The target is ribonuclease T1 from a Sordariales fungus, a member of a family of RNA-cleaving enzymes, and its sequence may represent only one domain. The site is a helix and its neighbouring loops, approached by a 65-residue minibinder.

Target sequence: MMKLLLGLAAHASTLSVFASPHPSQASTAAGDNITPSNWTCGTHAYASWETSQAASLGYSLLQSSEYNGNYPHEFLNREGFNFDTDPPYYEYPILPGSSYTGGSPGPDRVIFDIDGILDGLITHTGASGNDFVACTEKTITVA

Starting binder: SKFEYYVSLAQTDEAILAVMRILQPQKRRNAALGSAPPGEMTTEELDALMDYLWAKYERRKRESQ

Initially, the binder's second and third helices surround target Trp49, reaching Ala47, Glu50, Ser52 and Gln53 nearby and Gly97 in a loop. All structures and binding outcomes here are computed, not measured. Each candidate carries replacements in the binder and is compared with the reference, the best design so far.

## Candidate 1: R21I+D47F+R62S

Binder Asp47 lies against target Ala47 and hydrogen-bonds to Trp49, while Arg21 and Arg62 have no stable contacts. The candidate is predicted to be a much weaker binder, with no reliable pose. Phenylalanine cannot accept Asp47's hydrogen bond, a plausible cause, though the three replacements are not separated.

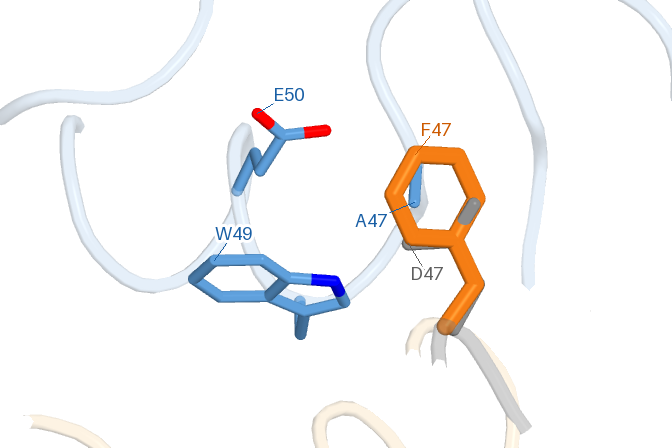
D47F overlaid on the reference pose near target Ala47, Trp49 and Glu50, with the old side chain gray, the new one orange and target residues blue. Only one of the repeated predictions is pictured each time, with dashes for its possible hydrogen bonds; the text counts only contacts that most of the models share.

## Candidate 2: Q24M+K61R

Binder Gln24 rests on target Trp49 and hydrogen-bonds to the Gly97 backbone; Lys61 has no lasting contact. Engagement with the target likely remains steady, and the reference stays. In a shifted pose, Met24 keeps the Trp49 contact without the hydrogen bond, and Arg61 remains free. Nonpolar packing may compensate for the lost bond.

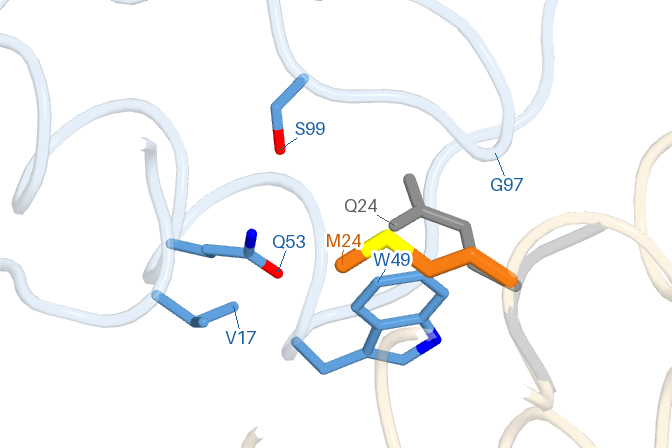
Q24M near target Trp49 and Gly97, with the old binder overlaid on the new pose.

## Candidate 3: L17W+M20Y+K27L

Binder Lys27 forms a salt bridge with target Glu50, Met20 grazes Trp49 and Gln53, and Leu17 has no regular partner. These replacements produce much weaker predicted binding, and the complex cannot be modelled with confidence. Leucine removes the charge pair, and the two added aromatics may also crowd the helix.

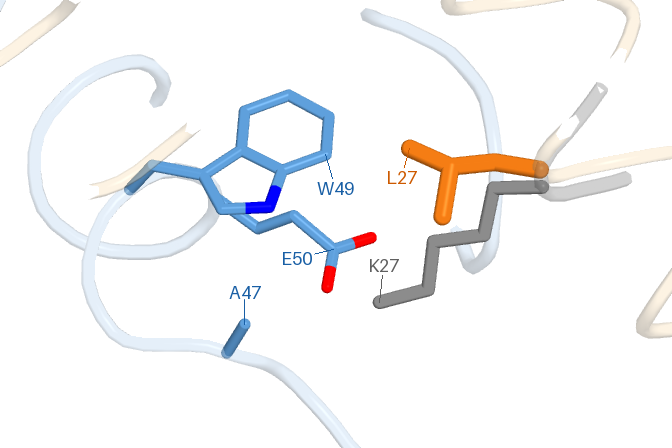
K27L overlaid on the reference pose near target Ala47, Trp49 and Glu50.

## Candidate 4: Q24N+R28H+R62N

Binder Gln24 contacts target Trp49 and Gly97, Arg28 lies against Gly97, and Arg62 is free. The candidate is a weaker binder in the prediction. His28 hydrogen-bonds to target Glu50 and the Gly97 backbone and packs against Pro96. However, the pose shifts, Asn24 keeps only packing contacts, and binder Glu58 loses its bond to target Ser52. The new bonds apparently do not offset these changes.

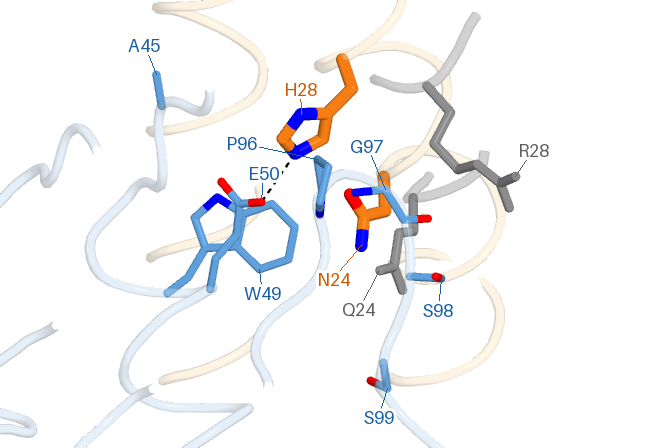
Q24N+R28H among target Trp49, Glu50, Pro96 and Gly97.

## Candidate 5: K27E+D47N

Both binder residues sit near target Glu50, Lys27 as its salt-bridge partner and Asp47 as a like charge that also bonds to Trp49. Engagement likely fades sharply, and no dependable pose emerges. Asparagine should relieve one repulsion, but Glu27 would turn an attraction into another, which may dominate.

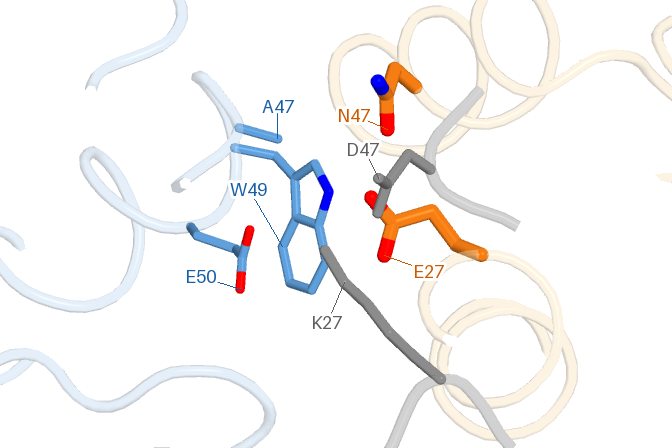
K27E+D47N near target Ala47, Trp49 and Glu50.

## Candidate 6: R21L+K27F+R28I

Binder Lys27 pairs with target Glu50, Arg28 rests on Gly97, and Arg21 has no stable contact. The predicted result is far weaker binding, without a credible pose. Three positive charges become hydrophobic groups, and none could pair with the target's carboxylate, which probably contributes.

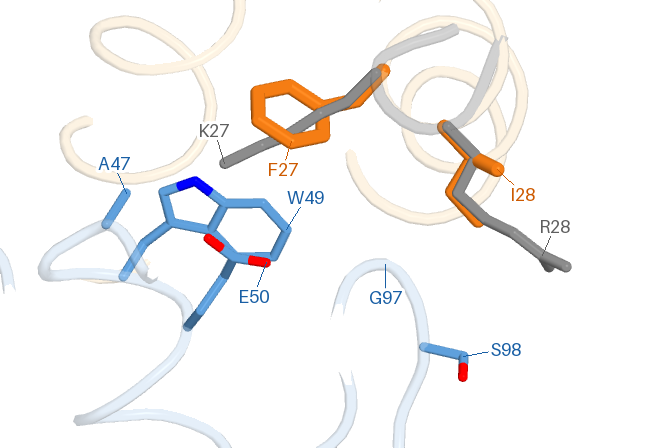
K27F+R28I overlaid on the reference pose near target Glu50 and Gly97.

## Candidate 7: M50Y+R62K

Binder Met50 packs against target Trp49, whereas Arg62 has no consistent partner. As a variant of the reference, this is a much weaker predicted binder whose placement is uncertain. Because R62K conserves charge, the likelier cause is a rigid tyrosine ring failing to fit where flexible methionine does.

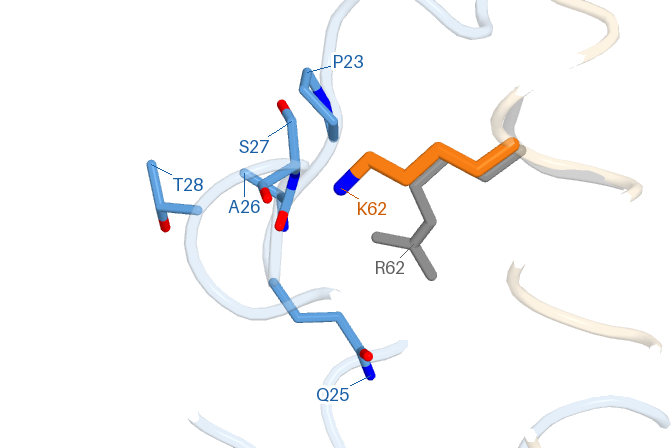
R62K overlaid on the reference pose near target Pro23, Gln25 and Ala26.

## Candidate 8: D51Q+R62Y

Binder Asp51 touches target Trp49 and hydrogen-bonds to its backbone; Arg62 is free. The variant's engagement likely fades. Gln51 retains both interactions and adds a bond to target Ser48, while Tyr62 brushes Ser16. The pose moves, and binder Gln24 loses its bond to target Gly97, so the longer side chain may gain locally at a cost elsewhere.

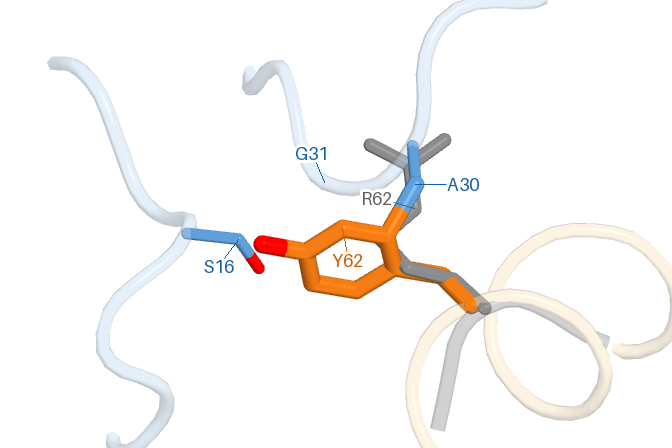
R62Y near target Ser16, Ala30 and Gly31, with the old binder overlaid on the new pose.

## Candidate 9: R21Q+E58M+K61R

Binder Glu58 hydrogen-bonds to target Ser52, while Arg21 and Lys61 make no persistent contacts. The replacements produce tighter predicted binding, and the candidate becomes the reference. In the adjusted pose, Gln21, Met58 and Arg61 lightly touch target Leu4, Ser56 and Thr14, respectively. Such faint contacts do not explain the gain, although methionine may be easier than a carboxylate to shield from water.

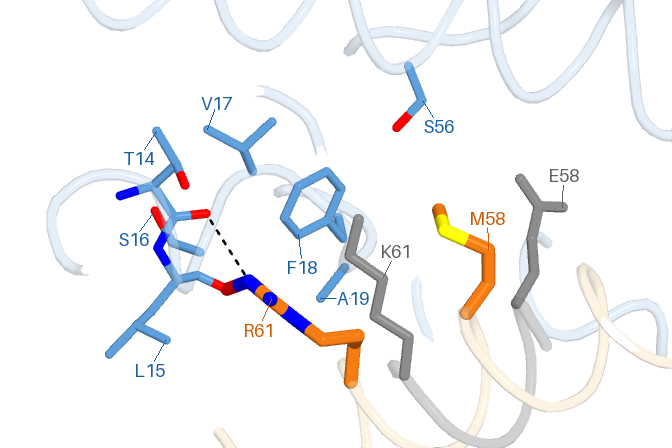
E58M+K61R near target Thr14, Phe18 and Ser56.

## Candidate 10: Q24D+K27Y

In the new reference, binder Gln24 rests on target Trp49 and Lys27 still pairs with Glu50. The candidate is predicted to bind far more weakly and has no trustworthy pose. It removes the salt bridge and puts a short, charged side chain beside the indole ring, and either could be responsible.

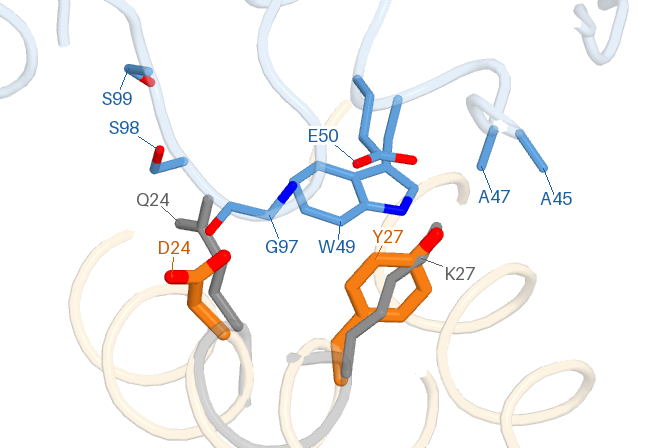
Q24D+K27Y overlaid on the reference pose near target Trp49, Glu50 and Gly97.

## Candidate 11: Q21N+M58E+R62Y

Binder Gln21, Met58 and Arg62 graze target Leu4, Ser56 and Gln25, respectively. Engagement likely drops steeply. The pose shifts, Asn21 loses contact, Tyr62 skims target Ala19, and Glu58 restores the hydrogen bond to Ser52. That bond does not rescue the candidate, consistent with a preference for methionine at 58, though the other replacements confound the comparison.

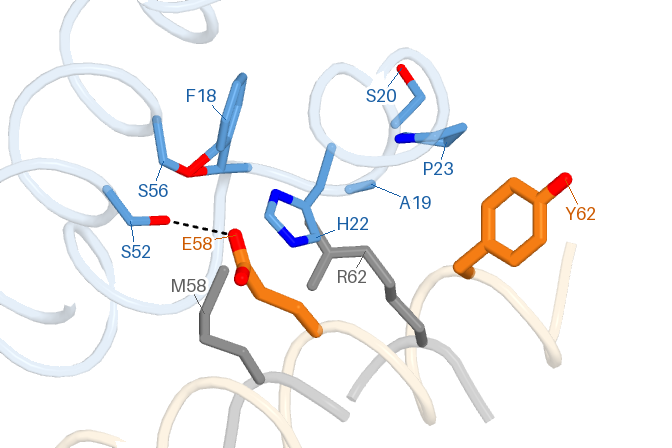
M58E+R62Y near target Ala19, Ser52 and Ser56.

## Candidate 12: Q21I+Y57F

Binder Gln21 lightly contacts target Leu4, and Tyr57 has no stable partner. The pair produces weaker modelled binding. In a shifted pose, Phe57 packs against target Phe18, while Ile21 makes no lasting contact. The new aromatic pairing looks favorable, so the contacts leave the decline largely unexplained.

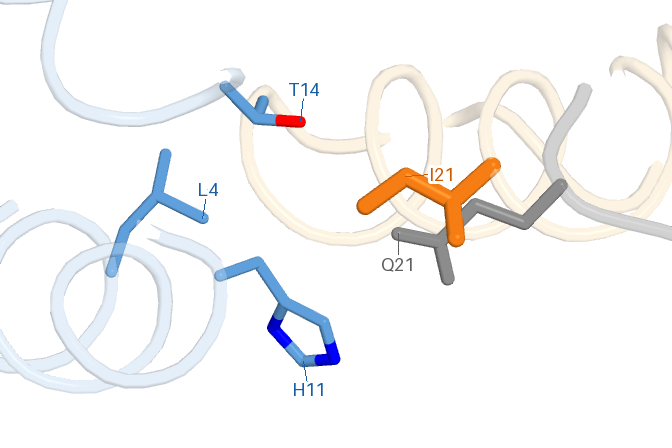
Q21I near target Leu4, His11 and Thr14.

## Candidate 13: Q26M+D51S

Binder Asp51 touches target Trp49 and bonds to its backbone, while Gln26 has no steady contact. The candidate is a stronger predicted binder and becomes the reference. With a shift in pose, Ser51 gives up the packing, keeps the backbone bond and adds one to target Ser48; Met26 remains unengaged. Gln51 made both bonds without an overall gain, so serine's compactness or an indirect effect of Met26 may matter.

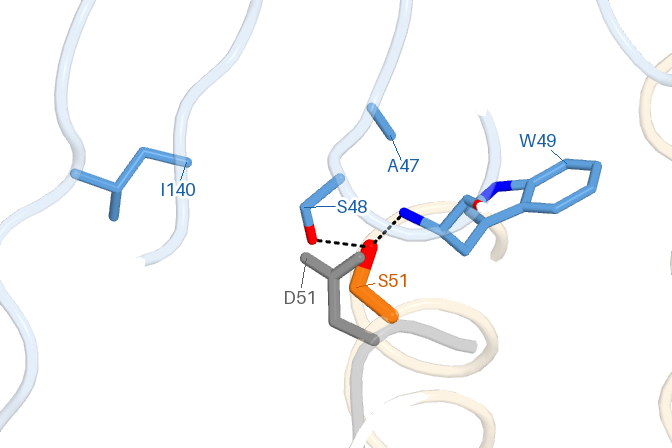
D51S near target Ala47, Ser48 and Trp49.

## Candidate 14: M20S+A55V+R62Q

Binder Met20 now packs against target Trp49, Ala55 grazes Ile34, and Arg62 is free. The variant's engagement likely weakens greatly. The binder adopts a different pose in which none of the new residues holds a contact. Serine is probably too small and polar to cover the indole, and branched valine may also strain the third helix.

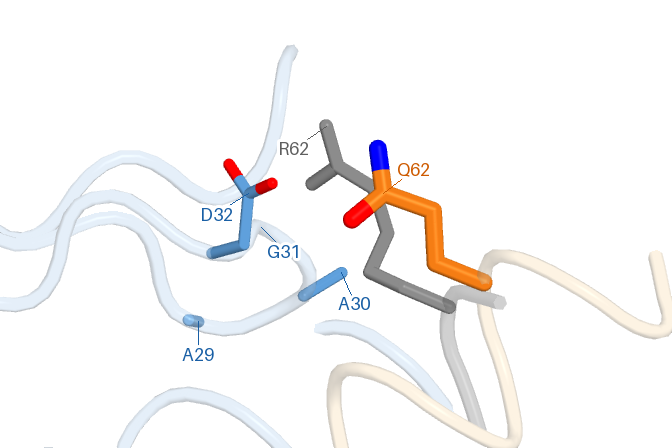
R62Q near target Ala29, Ala30, Gly31 and Asp32.

## Candidate 15: M20F+D47E+M50W

Binder Met20, Asp47 and Met50 all contact target Trp49, with Asp47 also close to Ala47 and Glu50. The predicted outcome is much weaker binding, with no well-defined pose. Enlarging three neighbours of the same tryptophan may overfill the site, and glutamate could misplace the hydrogen bond that aspartate makes.

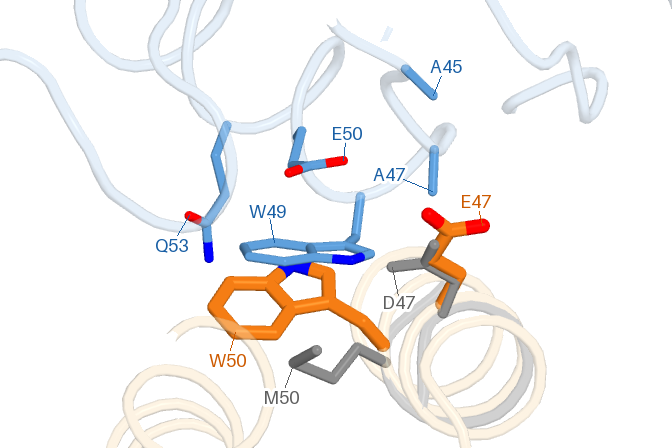
D47E+M50W overlaid on the reference pose near target Ala47, Trp49 and Glu50.

## Candidate 16: M20Q+Q24E

Binder Met20 and Gln24 both lie against target Trp49. The candidate is expected to be a far weaker binder. The pose shifts, Gln20 hydrogen-bonds to target Gln53, and Glu24 only skims Trp49 and its surroundings. Binder Ser51 also loses its bond to the target Trp49 backbone. More polar side chains seem to loosen the enclosure around the ring.

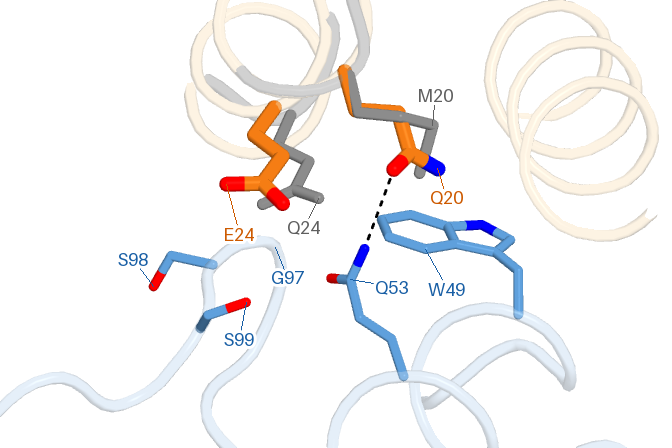
M20Q+Q24E near target Trp49, Gln53 and Gly97, with the old binder overlaid on the new pose.

## Candidate 17: Q24E+K27L+R62K

Binder Gln24 rests on target Trp49, Lys27 pairs with Glu50, and Arg62 has no regular contact. Engagement likely falls off sharply, and the binder cannot be placed reliably. Adding an acid while removing the lysine probably makes this face less compatible with target Glu50.

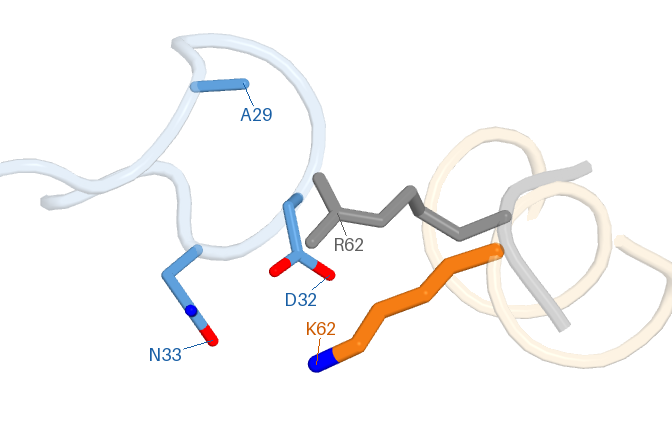
R62K overlaid on the reference pose near target Ala29, Asp32 and Asn33.

## Candidate 18: Q24M+S51D+S64A

Binder Gln24 contacts target Trp49, Ser51 bonds to Ser48 and the Trp49 backbone, and Ser64 is free. The replacements produce tighter predicted binding and are carried forward. In a shifted pose, Met24 packs against target Phe18, Trp49 and Ser98, while binder Met20 leaves Trp49. Asp51 keeps the backbone bond and trades the Ser48 bond for Trp49 packing; Ala64 has no contact. Met24 did not engage Phe18 in candidate 2, so any benefit from it may depend on the surrounding replacements.

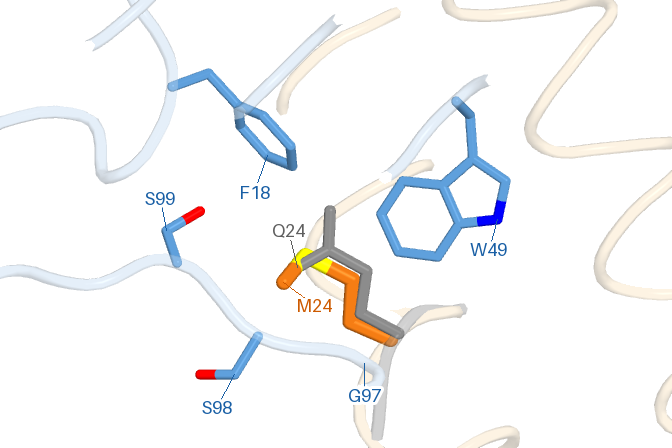
Q24M near target Phe18, Trp49 and Ser98, with the old binder overlaid on the new pose.

## The resulting design

Candidate 18 is the best design overall, with a confidently modelled interface and much stronger predicted binding than the start. It carries R21Q+Q24M+Q26M+E58M+K61R+S64A, with position 51 back to aspartate.

Final binder: SKFEYYVSLAQTDEAILAVMQILMPMKRRNAALGSAPPGEMTTEELDALMDYLWAKYMRRRREAQ

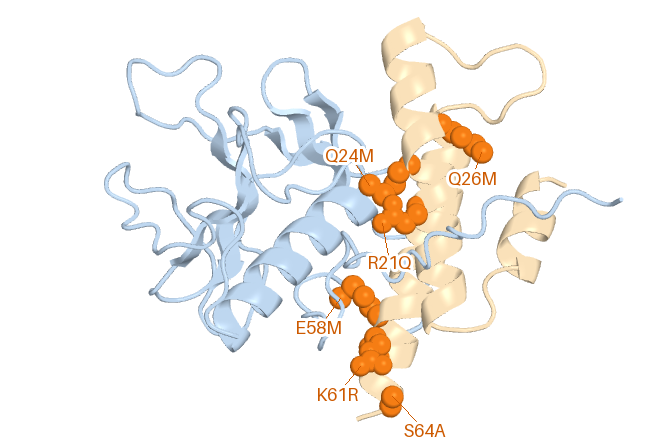
The whole final complex, with the target pale blue, the binder pale orange and side chains that differ from the start as orange spheres.

## What the predictions favor

The predictions favor nonpolar packing around two target aromatics. Binder Met24, Met50 and Trp54 enclose Trp49, while Leu17, Met20, Met24 and Trp54 gather around Phe18. Trp54 also hydrogen-bonds to target Ser52 and spans Gln53 and Ser56. At the edge, binder Met58, Arg62 and Gln65 meet target Pro23, Gln25 and His22.

Polar contacts frame this core. The favored arrangement has binder Lys27 opposite target Glu50, Arg28 bonding to the Gly97 backbone, and Asp47 bonding to Trp49 despite the nearby like charge. Position 51 suits a small side chain, aspartate or serine, that can accept a hydrogen bond from the target Trp49 backbone.

Every candidate replacing binder Lys27, Asp47 or Met50 lacks a reliable pose. The predictions also disfavor acids at binder position 24, and aromatic or polar substitutes for Met20. Because replacements always come in groups, these preferences are inferences, but they point toward preserving the salt bridge and close packing on target Trp49 over simply adding hydrogen bonds.